# Mutating a minibinder against an Alistipes cupin protein

The target is a cupin type-2 domain-containing protein from Alistipes, or possibly one domain of it. Its binding site combines largely hydrophobic strands with loops that offer charged side chains and backbone hydrogen bonds.

Target sequence: MSDGKGPTAERIAASSSSWNGEPLPAYPAGRPLVSLLRILIPPHARLEEHFHPVVNAGVVLRGELTVVAGNGTERTFRPGEGIVEMVGTLHYGENRGDDEVELVMFYAGAEGVPLSVKSEP

Starting minibinder, 65 residues: MTEFERLQEEAKRKAKEAKTAEERRARAAEYDARAEQLAKENGEVAIAYDTEDGEFIIQFQKIGV

The predicted pose of the binder on its target:
């Protein structure tokens, strides 16, 4: 338990590159539209392949999220870990475990710009 | 016209028709809630906002991480 010490902070992510090493683009032009999404992914679910046109980052709260890039590179994020997601690169998220994944994602967006764009079949 | 597009257009119109700021906020809240429900039923998320020109917009977005 805290013994009354002052505030502390833990850096869970800070980067100019996505988790797979790709440089992040500039923030979009236009009027900002900030979005925070709480996303729940059922056990063994795989989300559709997509890309993000805007910088997005977040944190895993429960479960373990695996993100798979189009080139096959992947990373699994555990509770408390921060995610600086790819921008412009096709990928998908997957819950390979038996527990629900819960995460919060922040999007540095702009009015009229989608948060994600589904790949074509 | 899709159900999403129909809701978007109705929400914009009803918010614009409000006679007071309080009524506008109540209508925006109603349509935000309806859009959220519709989005959940379809595996999406709804994002509602006011443009600089004062229009009420609902944007539907696929979930992706």
């Amino acid at each position: 338990m805290s013994d009354g010490k002052g505030p502390t902070a833990e850096r869970i992510a800070a980067s100019s590159s996505s988790w797979n090493g790709e440089p992040l683009p500039a923030y979009p032009a236009g009027r900002p539209l900030v979005s925070l999404l709480r996303i729940l992914i059922p056990p063994h679910a795989r989300l559709e392949e997509h890309f993000h046109p805007v910088v997005n980052a977040g944190v895993v709260l429960r479960g373990e999220l695996t993100v798979v890039a189009g080139n096959g590179t992947e990373r699994t994020f555990r509770p408390g870990e921060g995610i600086v997601e790819m921008v412009g690169t096709l990928h998908y998220g997957e819950n390979r475990g038996d527990d629900e994944v819960e995460l919060v994602m922040f999007y540095a967006g702009a009015e009229g710009v989608p948060l994600s764009v589904k790949s074509e079949p | 016209m899709t159900e999403f597009e129909r809701l978007q257009e109705e929400a914009k119109r009803k918010a614009k028709e409000a006679k007071t700021a309080e009524e506008r906020r109540a209508r925006a809240a109603e349509y935000d809630a309806r859009a959220e429900q519709l989005a959940k039923e379809n595996g999406e998320v709804a994002i509602a906002y006011d443009t600089e020109d004062g229009e009420f917009i609902i944007q539907f977005q696929k979930i992706g991480v």

All structures and binding effects described here are computed rather than measured. Mutations are always in the binder, and each design is made from and compared with the template, the best design so far.

## G64K

Is G64K predicted to hurt binding?

Yes, predicted binding weakens. In the template, loop residue Gly64 makes a backbone hydrogen bond to target Tyr107. With lysine there, the binder cannot be placed reliably on the target, so the cause is uncertain. The starting design remains the template.

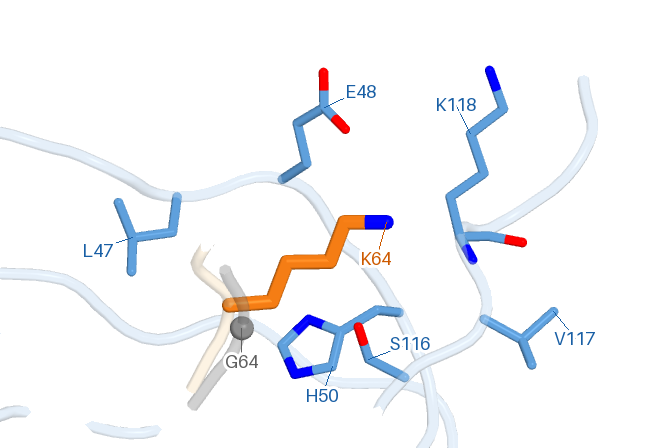
G64K near target Glu48, His50 and Lys118, with the old side chain gray, the new one orange and target residues blue. Dashes in these pictures mark polar contacts in a single prediction; only those that persist from model to model count as bonds in the text.

## Y49R, T51I and E52W

How would predicted binding shift with Y49R, T51I and E52W?

It would likely weaken greatly. On the template's first strand, Tyr49 lies against target Leu33 and Glu111, while Thr51 makes little contact. Loop residue Glu52 rests on target Arg31. The mutant has no dependable binding position, and no single mutation can be blamed. None is kept.

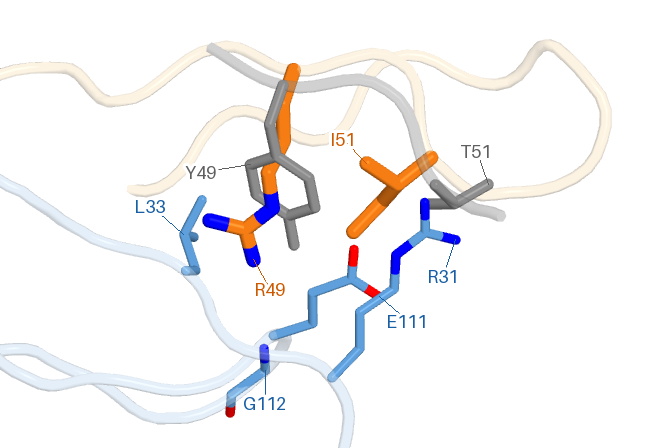
Y49R and T51I near target Arg31, Leu33 and Glu111.

## Q61E

Is the binder expected to be worse than the template after Q61E?

No, it is predicted to bind better. Like glutamine, glutamate on the second strand sits against target Pro114 and Leu115 and hydrogen-bonds to the backbone of Leu115 and Ser116.

The differences appear nearby. Binder Gln59 gains a hydrogen bond to the backbone of target Val113, and the backbone of binder Ile63 gains one to target Lys118. Binder Lys62 also no longer holds its positive charge close to that lysine. Glutamate may preserve the fit while better suiting a positive neighborhood. Q61E enters the template.

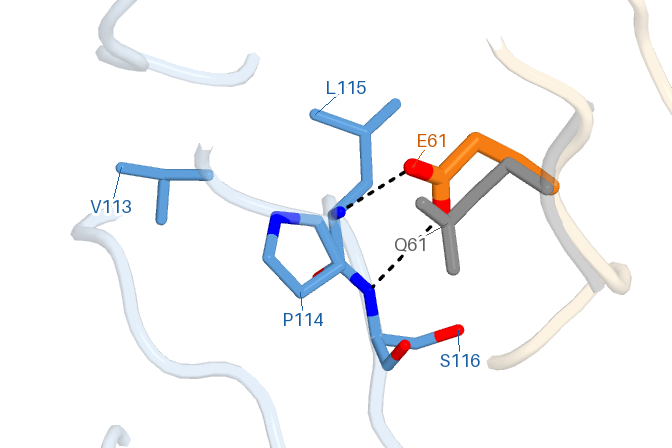
Q61E beside target Val113, Pro114, Leu115 and Ser116.

## G64V

Does G64V hurt modelled binding?

No, it is predicted to help. Glycine's backbone hydrogen bond to target Tyr107 gives way to valine contacts with target Glu48 and His50. Binder Lys62 loses its backbone bond to target Ser116 and its contact with Lys118, and binder Ile63 eases away from target Ile39. The new packing from a compact, nonpolar side chain apparently outweighs these losses. G64V is carried forward.

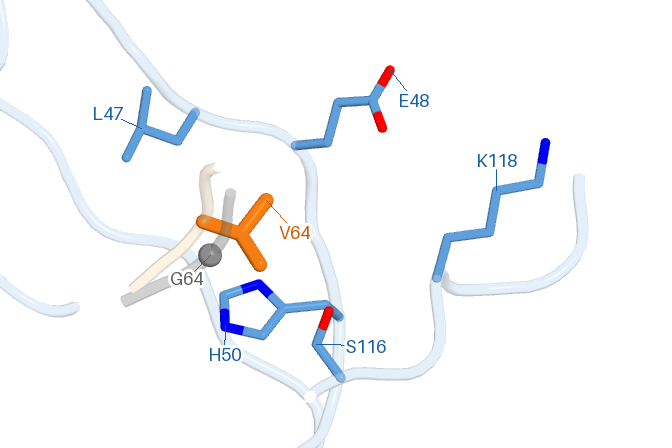
G64V beside target Leu47, Glu48 and His50.

## Y49A, Q59I and V65A

How would computed binding change with Y49A, Q59I and V65A?

It would probably fall sharply. The alanines remove the ring that lies on target Leu33 and shorten the side chain that reaches target Leu65. Isoleucine cannot reproduce glutamine's side-chain hydrogen bond to target Val113. Any of these could matter, but no reliable complex emerges to show the new contacts. The template stands.

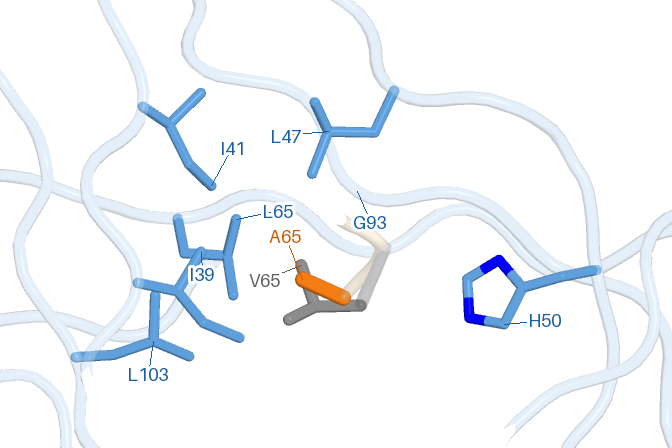
V65A among target Ile39, Leu65, Gly93 and Leu103.

## Y49S, K62H and V64L

Is a design with Y49S, K62H and V64L predicted to be worse than the template?

Yes, it is expected to bind worse. Binder His62 gains contact with target Lys118, and binder Leu64 reaches target Ser116 and Lys118 as well as Glu48 and His50. Binder Ser49, however, only grazes target Leu33 and Glu111 and lacks tyrosine's hydrogen bond to the Gly112 backbone. That loss may outweigh the added packing, though it is not tested alone. All three mutations are dropped.

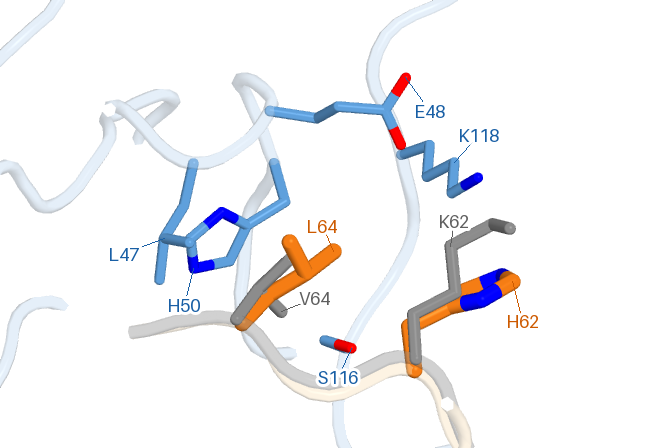
V64L and K62H near target Glu48, His50, Ser116 and Lys118.

## Y49I, E61R and V64A

Do Y49I, E61R and V64A hurt predicted binding?

Yes, the predicted loss is large. Isoleucine lacks tyrosine's ring and hydroxyl, arginine reverses the charge beside target Pro114 and Leu115, and alanine offers less surface to target Glu48 and His50. These are only possible causes, because the mutant's placement is uncertain. The template is unchanged.

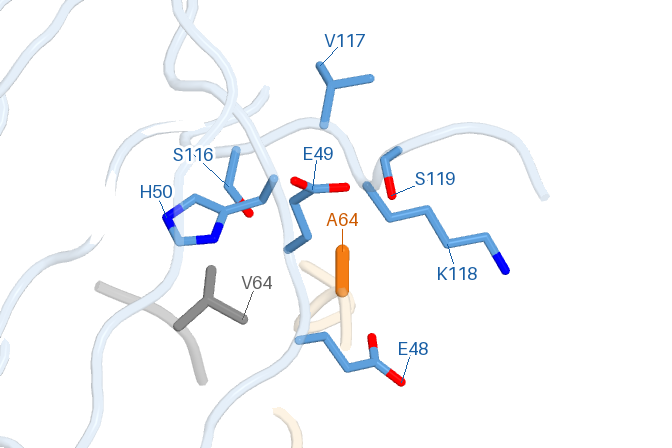
V64A, overlaid on the template's pose, near target Glu48, His50 and Lys118.

## E22A

How would predicted binding shift if the binder took on E22A?

It would probably not shift. Neither glutamate nor alanine at this position in the second helix makes lasting contact with the target, which likely explains the result. The template keeps Glu22.

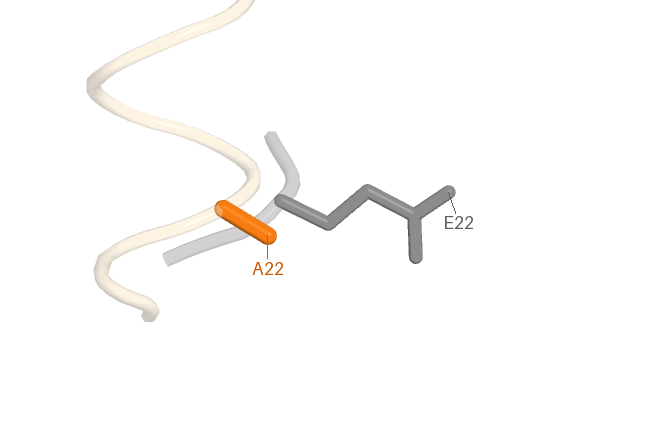
E22A, with no target residue close enough to be drawn.

## I47H, Y49L and T51R

Is the binder expected to be worse after I47H, Y49L and T51R?

Yes, it is predicted to bind far worse. Histidine puts a polar ring where binder Ile47 meets hydrophobic target Leu115, and leucine cannot make tyrosine's bond to target Gly112. Arginine adds positive charge where threonine skims target Arg31 and Glu111. With no trustworthy bound structure, the cause stays unresolved. The mutations are discarded.

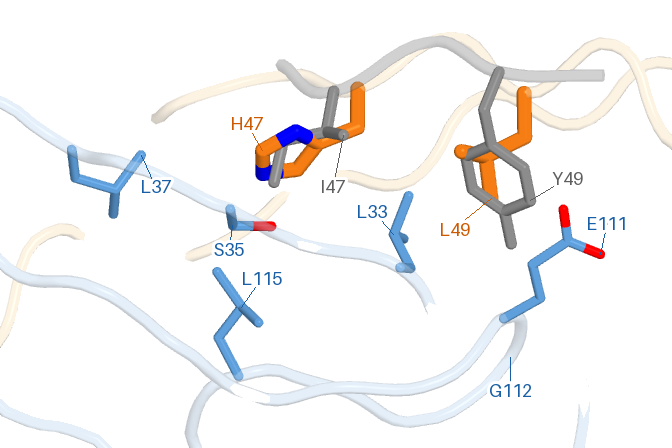
Y49L and I47H near target Leu33, Glu111, Gly112 and Leu115.

## E9A, A21K and K62P

Do E9A, A21K and K62P hurt computed binding?

No, they are predicted to help. Binder Lys62 only brushes target Glu48 and Ser116, whereas Pro62 settles against target Lys118. Proline removes a positive charge near that lysine and may also stiffen the loop. Helix positions 9 and 21 make no stable target contact before or after, but they may still contribute. All three mutations join the template.

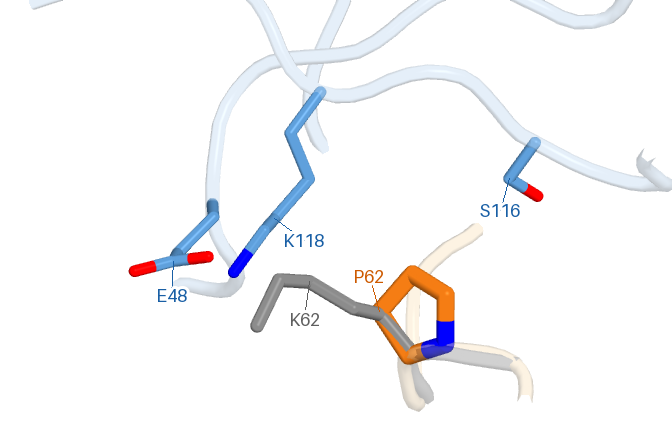
K62P beside target Glu48, Ser116 and Lys118.

## E52S, E61S and I63V

How would modelled binding respond to E52S, E61S and I63V?

It would likely weaken a great deal. Binder Ser61 loses glutamate's packing against target Pro114 and Leu115 and its bonds to the Leu115 and Ser116 backbone. Binder Asp50 also loses its backbone bond to target Arg31. Binder Ser52 keeps the old contacts and adds a hydrogen bond to target Glu111, while position 63 remains only lightly engaged. The shorter side chain at 61 is a plausible but unproven cause. Nothing is kept.

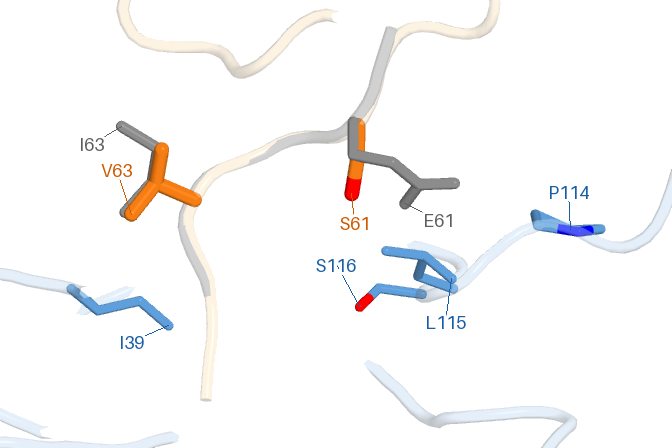
E61S and I63V near target Ile39, Pro114, Leu115 and Ser116.

## D50P, E52R and Q59M

Is the binder predicted to be worse than the template after D50P, E52R and Q59M?

Yes, it is expected to bind worse. Binder Pro50 loses the backbone hydrogen bond to target Arg31, and binder Arg52 still touches that arginine but now shares its charge. Binder Met59 trades a hydrogen bond to target Val113 for contact with Leu33. Repulsion and lost bonds may both contribute. The template stays.

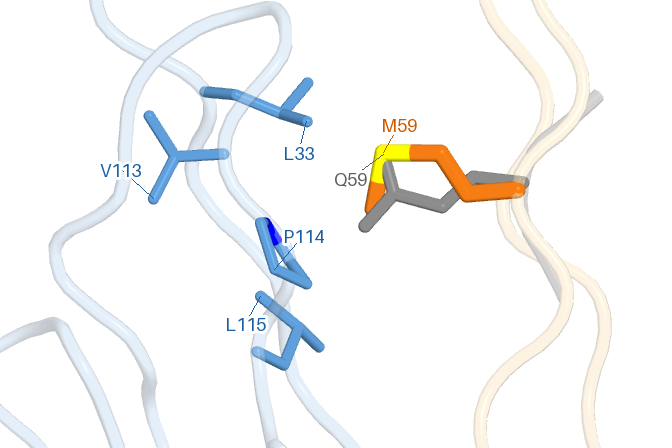
Q59M near target Leu33, Val113, Pro114 and Leu115.

## K14R

Does K14R hurt predicted binding?

No, predicted binding is essentially unchanged. The swap preserves a positive charge in the first helix, where neither side chain steadily engages the target. The template retains Lys14.

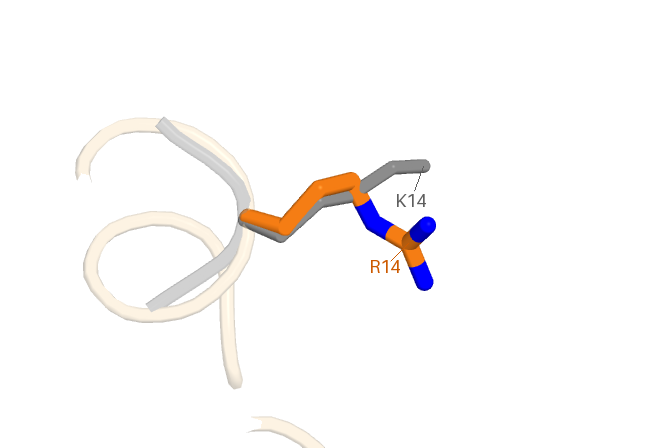
K14R, with no target residue within drawing range.

## D50P

How would computed binding shift with D50P alone?

It would likely weaken. Binder Asp50 bonds to target Arg31 through its backbone, whereas proline only grazes Arg31 and Glu111. Binder Glu52 gains a salt bridge to target Arg31, which apparently does not compensate in this sequence. The design is set aside.

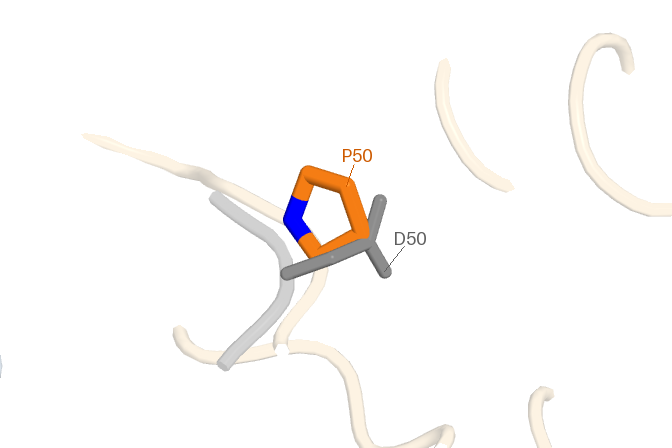
D50P, with no target residue near enough to appear.

## Y49T, D50Q and P62E

Is the binder expected to be worse after Y49T, D50Q and P62E?

Yes, it is predicted to bind much worse. Of tyrosine's contacts with target Leu33, Glu111 and Gly112, threonine retains only a faint touch on Leu33. Binder Gln50 loses the backbone bond to target Arg31. Binder Glu62 adds a salt bridge to target Lys118, but that favorable charge pairing does not rescue the combination. The template holds.

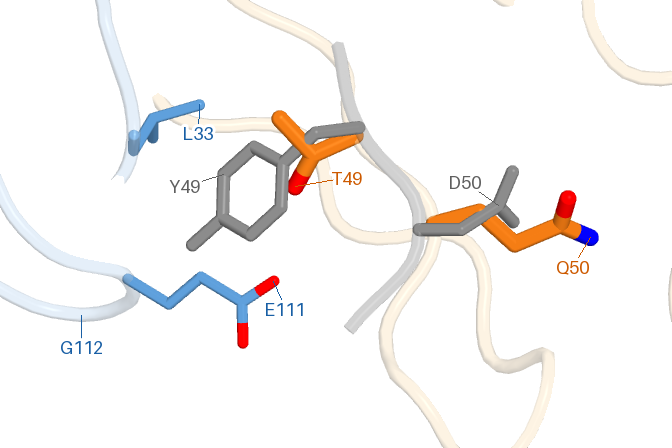
Y49T and D50Q near target Leu33, Glu111 and Gly112.

## Y49E, E52D and V65T

Do Y49E, E52D and V65T hurt modelled binding?

Yes, they are predicted to hurt it badly. Binder Glu49 still meets target Leu33, but loses the Gly112 bond and brings negative charge near Glu111. Binder Asp52 forms a salt bridge to target Arg31, while the backbone bonds from binder positions 50 and 52 disappear.

Binder Thr65 places a hydroxyl among hydrophobic target Ile39, Leu65 and Leu103, and its backbone bonds to target His52 instead of Gly93. Both charge repulsion and misplaced polarity may be costly. No mutation is retained.

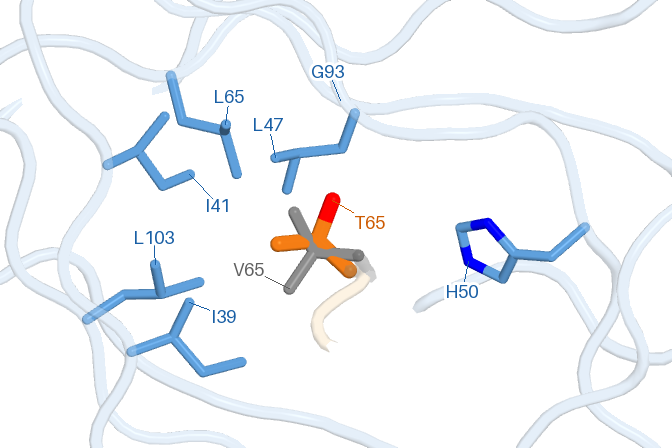
V65T among target Ile39, Leu65, Gly93 and Leu103.

## A15G, E44L and D50P

How would predicted binding shift with A15G, E44L and D50P?

It would probably strengthen. As with D50P alone, the backbone bond to target Arg31 disappears and binder Glu52 gains a salt bridge to that arginine. Binder positions 15, in the first helix, and 44, in a loop, make no lasting target contact before or after.

The contacts therefore do not explain the reversal. A15G, E44L or both may act indirectly through the binder's fold. All three mutations are carried forward.

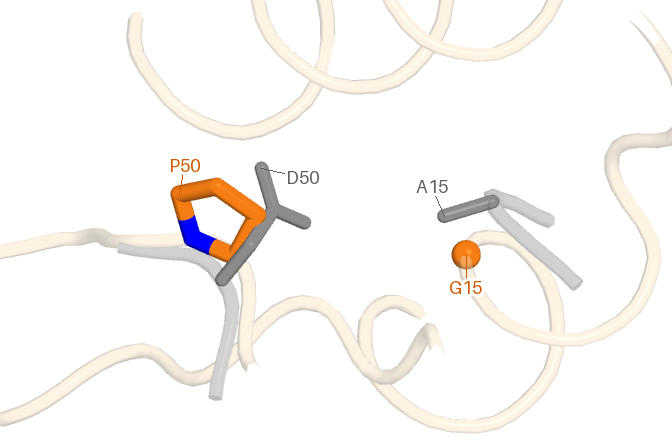
D50P and A15G, with no target residue close enough to be shown.

## The resulting design

The best design carries E9A, A15G, A21K, E44L, D50P, Q61E, K62P and G64V. It is predicted to bind far better than the starting design, and its interface is modelled with confidence.

Final sequence: MTEFERLQAEAKRKGKEAKTKEERRARAAEYDARAEQLAKENGLVAIAYPTEDGEFIIQFEPIVV

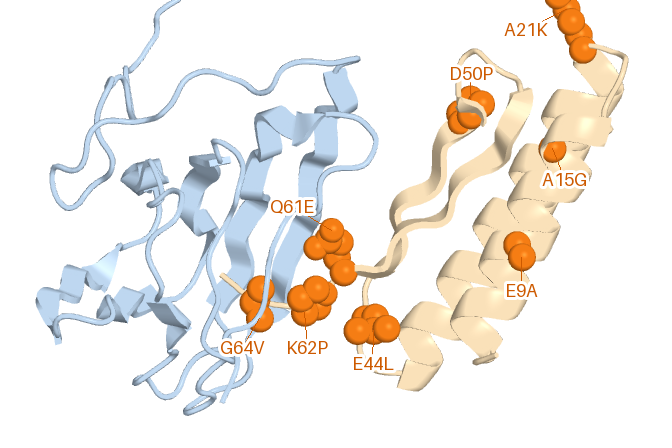
The whole final complex, with the target pale blue, the binder pale orange and side chains that differ from the start as orange spheres.

## What this target wants from a binder

On the binder's first strand, the predictions favor keeping hydrophobic Val45 and Ile47 against target Leu37 and Leu115, respectively, although neither is tested alone. Binder Tyr49 packs against target Leu33 and Glu111 and bonds to the Gly112 backbone. Every design that replaces it fares worse, always alongside other mutations. In the adjoining loop, acidic Glu52 complements target Arg31.

On the second strand, the predictions favor side chains that can hydrogen-bond to the target's backbone: Gln59 for target Val113, and Glu61 for target Leu115 and Ser116. The tail appears to suit compact, nonpolar residues. Binder Pro62 meets target Lys118, and binder Val64 meets target Glu48 and His50. Binder Val65 nestles against target Ile39 and Leu65 while pairing with the Gly93 backbone. Glu61 and Val64 have the clearest support, since each improves predicted binding as a single mutation.

The predictions argue against lysine at binder position 64, and against Pro50 without its accompanying mutations. Less certainly, they disfavor serine or arginine at 61, alanine or threonine at 65, and like charges beside target Arg31 or Glu111.